Client: The target is a YCII-related domain-containing protein from Alphaproteobacteria.

Target sequence: MLFVIYGIDKPDSPIRNRLIDQHRAHMDAGPIPVVASGPLMDDQGEQMVGSIIIVDCENRRTVDQVMVDEPFNVAGLYESLTINRWHQRVGKTWGASRKRVSVKLA

Starting minibinder: MDEEIERLVREFLLIIRAKRALARAAKALRDEMEAEGASEEEIEPPAEEFMEIHAELDARRVRVFAELRERMRAAGEEISQSDLYRLDQN

A model of the two together, with the target as the first chain:
Amino acid sequence: MLFVIYGIDKPDSPIRNRLIDQHRAHMDAGPIPVVASGPLMDDQGEQMVGSIIIVDCENRRTVDQVMVDEPFNVAGLYESLTINRWHQRVGKTWGASRKRVSVKLA
Amino acid sequence: MDEEIERLVREFLLIIRAKRALARAAKALRDEMEAEGASEEEIEPPAEEFMEIHAELDARRVRVFAELRERMRAAGEEISQSDLYRLDQN
């Protein structure tokens, strides 16, 4: 199951440059598999103005939980942030096998 | 060994819960300061303190999961971080 995380930065925010390493660590050391990710750019390709992140995840609640404490989101970078389930109709199919884990807590 | 796996799972869950609580507190403080007319210069120092604590918790999350995954694999099992986030929902 795929979700698209689409963020638009507040104008002229310094937060992206300040926290890019923390953002990458949060997403890349990966609570959920990221199948595609990158900044949105202005038309000149000079400034990063947002984010697109596509994740392979079982349910929306997990995606929401990961984004609640995601560094850009916590710091207030985004003017808008939307998360939608995405059906890939065209192109190479994305997805990863999931393994079931049985864990008992006392 | 089952006890060590259970301890590491519990520690991971506590870390992600602490990060979520921290994120909510950071947002609440920012919202309160903005409502009181604080400038971005006034908001930035406490926001940076929250982000430092968040980064420490995130690094610890990664280390705890690495240890948990190693022990699970030694027991013939595989685990992902998303499995642990699902466990937190239940």
């Amino acid at each position: 199951m795929l979700f698209v995380i689409y963020g638009i930065d507040k104008p002229d925010s310094p937060i992206r440059n300040r926290l890019i390493d923390q953002h990458r660590a949060h997403m890349d050391a990966g609570p959920i598999p990221v199948v595609a990710s990158g900044p949105l750019m202005d038309d000149q390709g000079e400034q990063m103005v947002g984010s697109i992140i596509i994740v392979d995840c079982e349910n929306r609640r997990t995606v929401d939980q990961v984004m609640v404490d995601e560094p850009f989101n916590v710091a207030g970078l985004y003017e808008s942030l939307t998360i939608n389930r995405w059906h890939q109709r065209v192109g190479k199919t994305w997805g990863a096998s999931r393994k079931r884990v049985s864990v008992k807590l006392a | 060994m089952d006890e060590e796996i259970e301890r590491l799972v519990r520690e991971f869950l506590l870390i992600i819960r602490a990060k979520r609580a921290l994120a909510r507190a950071a947002k609440a403080l920012r919202d309160e300061m903005e409502a009181e007319g604080a400038s971005e210069e006034e908001i930035e120092p406490p926001a940076e303190e929250f982000m430092e604590i968040h980064a420490e918790l995130d690094a610890r999350r990664v280390r705890v999961f690495a240890e948990l995954r190693e022990r699970m694999r030694a027991a013939g099992e595989e685990i992902s971080q998303s499995d642990l986030y699902r466990l937190d929902q239940n």

Consultant: All structures and binding effects here are computed rather than measured, and may be mistaken.

Client: What does A55Q+R86N do to the binder?

Consultant: Predicted binding is about the same, so the starting design remains the incumbent. In helix 2, the longer Q55 reaches target Q22, which alanine only grazes. In helix 3, N86 trades a salt bridge with target E58 for a hydrogen bond to target T62. Binder E48 also loses its salt bridge with target R18, so gains and losses may cancel.

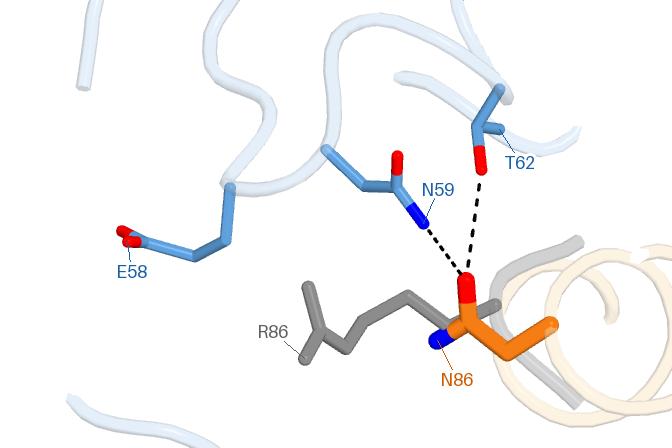
R86N beside target E58, N59 and T62, with the old side chain gray, the new one orange and target residues blue. Here and below, any dashes link polar atoms that lie close in one sampled model; the text counts only contacts that most of the models share.

Client: And A55L+Y85L?

Consultant: This candidate ranks lower. L55 also reaches target Q22, but in helix 3, L85 covers only target P31 and T62, whereas tyrosine spans Q65 and V66 too. Binder D88 loses its hydrogen bond to target Q65. The missing ring is a plausible cause, though not isolated.

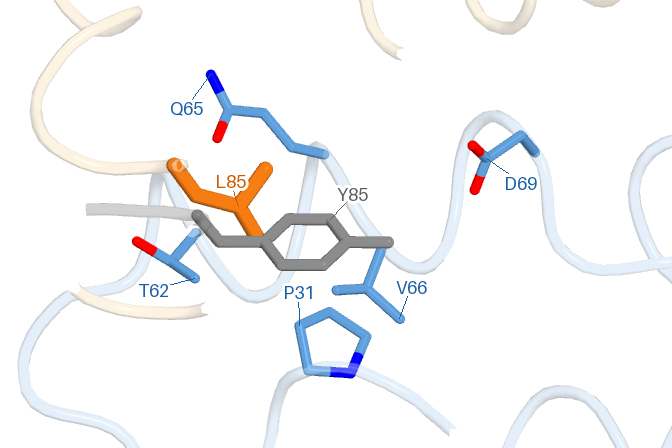
Y85L with target P31, T62, Q65, V66 and D69.

Client: Suppose the candidate is E44K+Y85L.

Consultant: It is predicted to bind more weakly, and has no reliable placement on the target. Besides removing the ring, it puts a positive charge on the loop residue that pairs with target R18, which could turn attraction into repulsion.

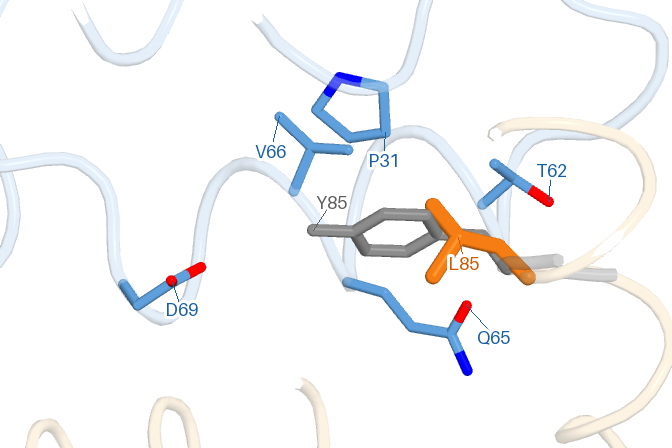
Y85L shown against target P31, T62, Q65, V66 and D69.

Client: How about H54Y+R61Y, both in helix 2?

Consultant: It ranks far lower, with an uncertain binding arrangement. Binder H54 originally hydrogen-bonds to the backbone of target D69 and rests against P71, while binder R61 only skims the surface. Two bulky rings may not fit, but either could be responsible.

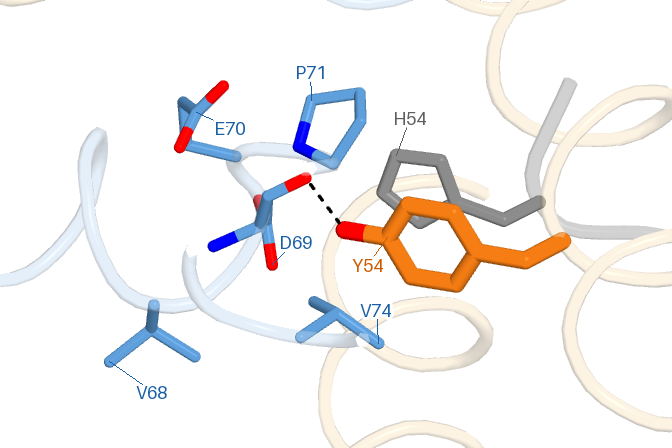
H54Y near target V68, D69, E70, P71 and V74.

Client: What happens with Y85G+R86L?

Consultant: Predicted binding is much weaker, and no dependable complex emerges. Glycine removes the side chain covering target P31, T62, Q65 and V66 and may loosen helix 3. Leucine cannot keep the salt bridge to target E58.

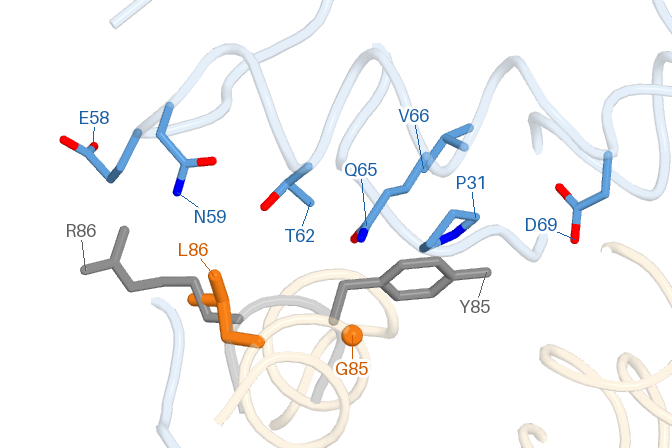
Y85G+R86L with target P31, E58, N59, T62, Q65, V66 and D69.

Client: And S80E+R86E?

Consultant: The modelled interface improves, making this the incumbent. The contacts do not explain why: loop position 80 has no lasting target contact before or after, and E86 gives up the salt bridge to target E58 and merely brushes N59 and T62. That bridge appears dispensable.

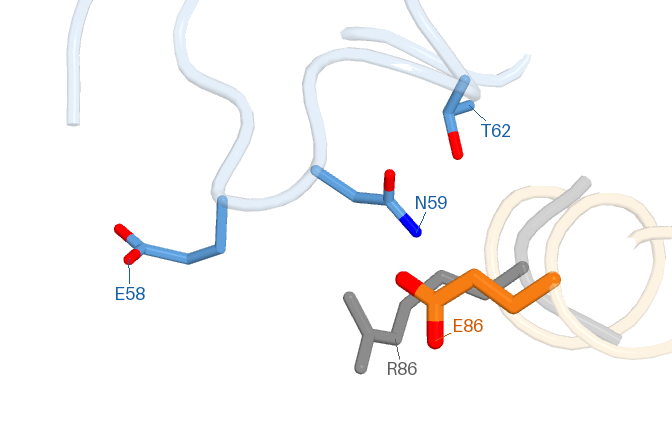
R86E beside target E58, N59 and T62.

Client: What does E34R+E48F do on top of that?

Consultant: It is predicted to bind more tightly, and both substitutions carry forward. In helix 2, E48 by now hardly reaches target R18, whereas F48 lies against target I15, R18 and L19. These offer a ring plenty of nonpolar surface, including the arginine's stem. That may outweigh binder E44 losing its salt bridge to R18, and R34, previously an unengaged helix 1 position, bringing like charge near target K10. Neither substitution is tested alone.

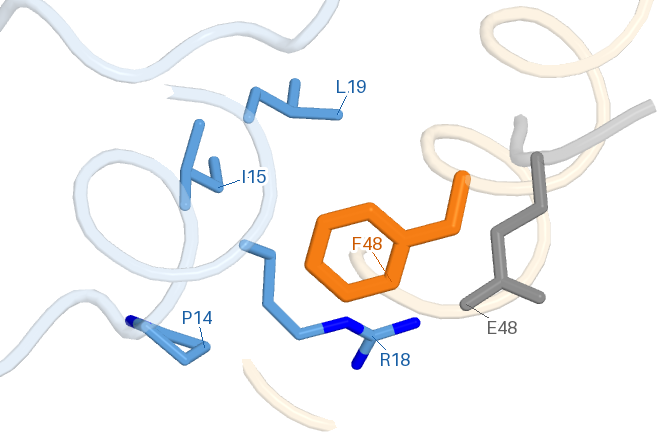
E48F with target P14, I15, R18 and L19.

Client: How does Q81L+S82A fare in helix 3?

Consultant: It ranks lower. Q81 hydrogen-bonds to the backbone of target A29 and leans on P31. Leucine touches target G30 and P31 but cannot supply that bond, which may be the cost. Position 82 stays marginal, and binder Y85 loses target T62.

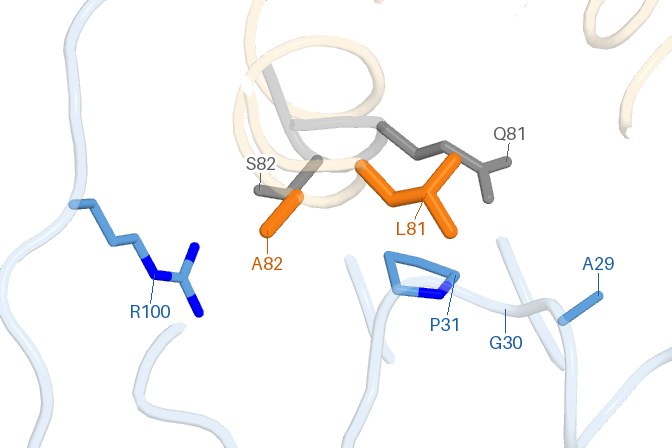
Q81L+S82A near target A29, G30, P31 and R100.

Client: What about M51K+S82T?

Consultant: The modelled interface deteriorates sharply. From helix 2, M51 fills a hydrophobic patch of target L19, P71, V74 and A75. Lysine keeps only L19 and meets Q22 instead, probably because its charge suits that patch poorly. T82 picks up target I32, without rescuing the candidate.

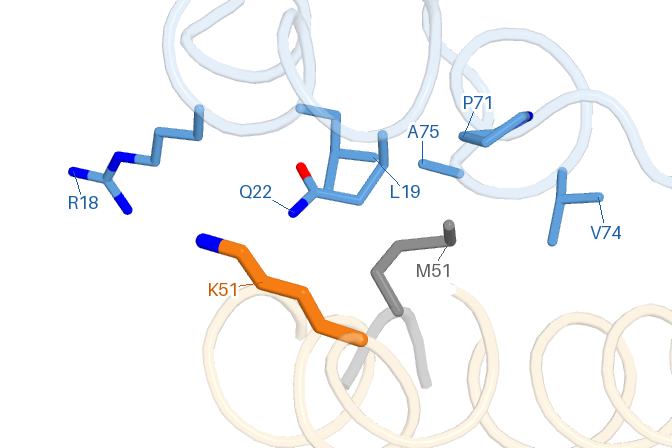
M51K among target R18, L19, Q22, P71, V74 and A75.

Client: And R30N+E40I?

Consultant: Predicted binding is far weaker. R30, in helix 1, hydrogen-bonds to the backbone of target V74 and lies along A75 and G76, despite the nearby positive K10. Asparagine keeps none of this, presumably being too short. Loop position 40 loses its faint contact with target K10, and binder M51 loses target A75.

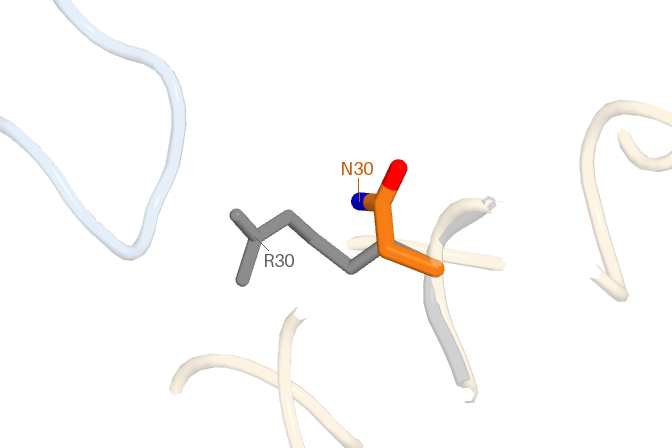
R30N, with the old binder laid onto the new pose and no target residue close enough to draw.

Client: What is the outcome for Q81N+D88S?

Consultant: This candidate ranks lower. N81 still hydrogen-bonds to the backbone of target A29 and adds G30, so that bonding alone is not enough. Further along helix 3, the small S88 loses aspartate's hydrogen bond to target Q65. That loss may matter, as may helix 1 giving up contacts with target V68, D69 and G76.

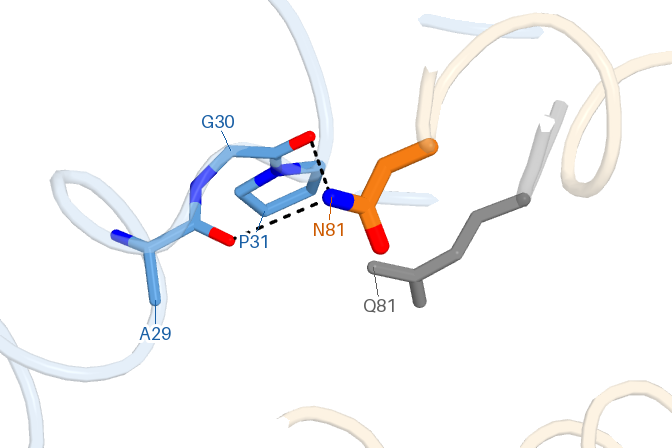
Q81N beside target A29, G30 and P31.

Client: And F48L+Q81E?

Consultant: It is predicted to bind much more weakly. L48 holds none of the ring's contacts with target I15, R18 and L19, so being hydrophobic seems insufficient. E81 still touches target P31 but loses the bond to A29, consistent with a carboxylate being unable to donate a hydrogen bond to a backbone carbonyl.

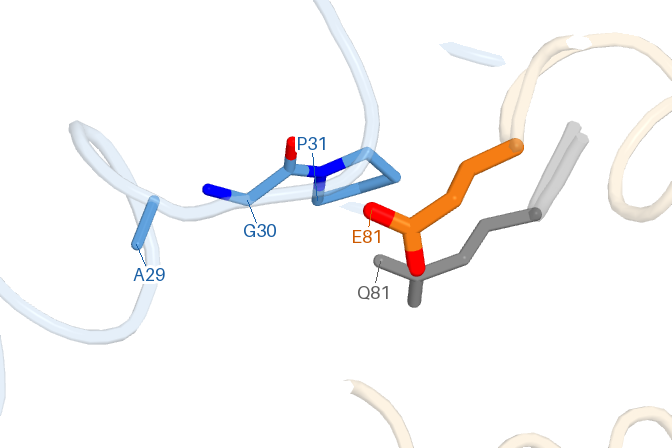
Q81E with target A29, G30 and P31.

Client: Where does R30S+Q81V land?

Consultant: It ranks far lower. Like asparagine, S30 makes no stable target contact. V81 keeps target P31 without the A29 bond, and binder Y85 slips off target T62 and Q65. Both shortened side chains could contribute.

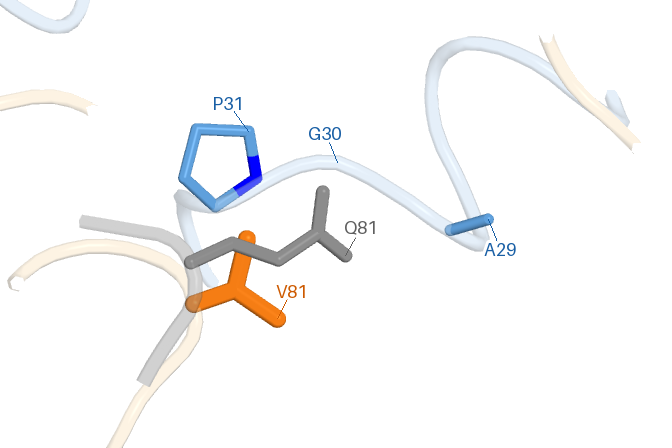
Q81V near target A29, G30 and P31.

Client: What does K19R+A47S do?

Consultant: Predicted binding is much stronger, and this becomes the incumbent. In helix 1, R19 keeps lysine's hydrogen bond to target H26 and salt bridge with D69, and adds a bond to the D69 backbone. Arginine's broad tip can serve several acceptors at once, which may explain the gain. However, loop residue 47 changes too, losing contact with target A75. Elsewhere, binder E40 forms a salt bridge with target K10, and binder P45 meets target I15 as F48 leaves it.

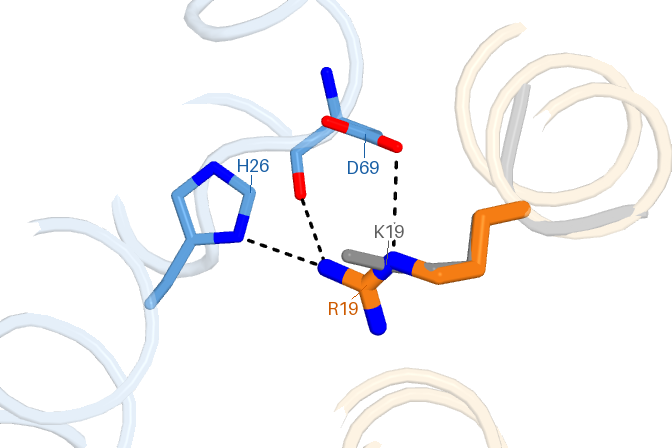
K19R with target H26 and D69.

Client: How about P46L+F50W?

Consultant: The modelled interface deteriorates. Loop residue P46 rests on target A75, while F50 in helix 2 just grazes target V74. Neither larger replacement holds a target contact. Binder E40 and P45 also lose their partners, suggesting that the rigid proline helps shape the loop.

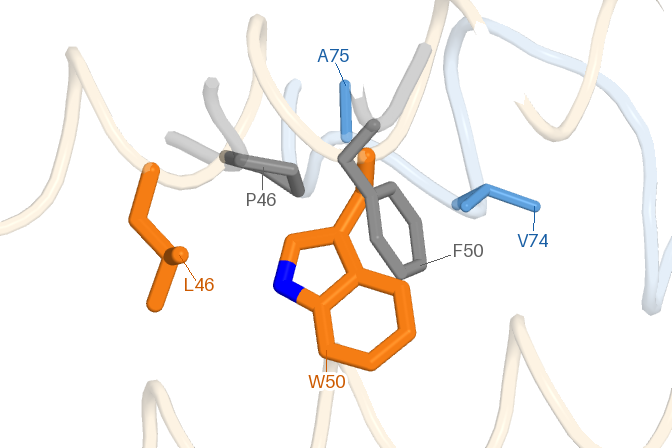
P46L+F50W near target V74 and A75.

Client: And R19H+H54M?

Consultant: It is predicted to bind more weakly. H19 hydrogen-bonds to target D69 but loses the salt bridge and the link to H26, as might be expected of a shorter, mostly neutral side chain. M54 keeps target V74 but drops D69, so both substitutions thin the contacts around that aspartate.

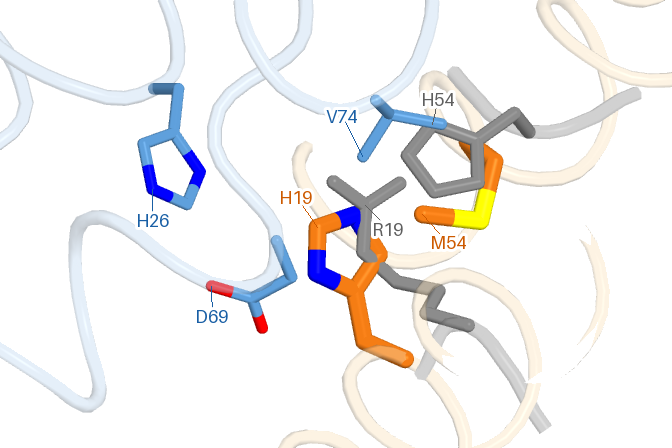
R19H+H54M with target H26, D69 and V74.

Client: Which design is best overall?

Consultant: The incumbent carrying K19R+E34R+A47S+E48F+S80E+R86E. It ranks far higher than the start, and its interface is predicted with confidence.

Final sequence: MDEEIERLVREFLLIIRARRALARAAKALRDEMRAEGASEEEIEPPSFEFMEIHAELDARRVRVFAELRERMRAAGEEIEQSDLYELDQN

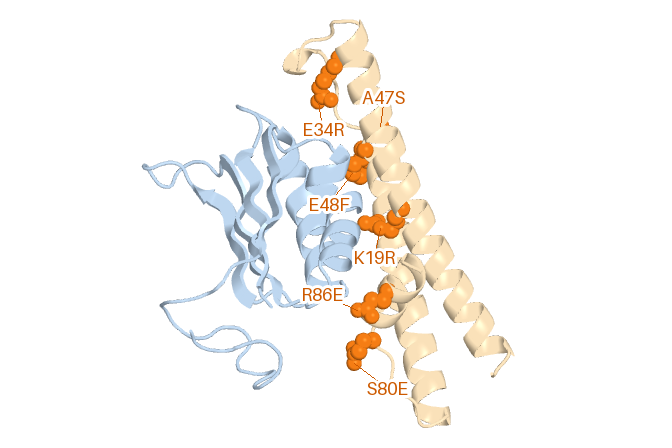
The final complex, with the target pale blue, the binder pale orange and side chains that differ from the start as orange spheres.

Client: What does this target want from a binder?

Consultant: Substitutions come in pairs, so individual preferences are inferences. In helix 1, the predictions favor arginine at 19 to link target H26 and D69, and a long donor such as R30 to reach the backbone of target V74. In helix 2, they favor hydrophobic M51 on target L19, P71, V74 and A75, with H54 beside target D69. Phenylalanine at 48 is favored too, although its contacts are not prominent in the final model, and proline at 46 seems worth keeping.

In helix 3, they favor Q81 donating a hydrogen bond to the backbone of target A29, aromatic Y85 across target P31, T62 and Q65, and polar D88 and Q89 bonding to Q65. They disfavor charge at 51, short side chains at 30, removing the ring at 85, and paired tyrosines at 54 and 61.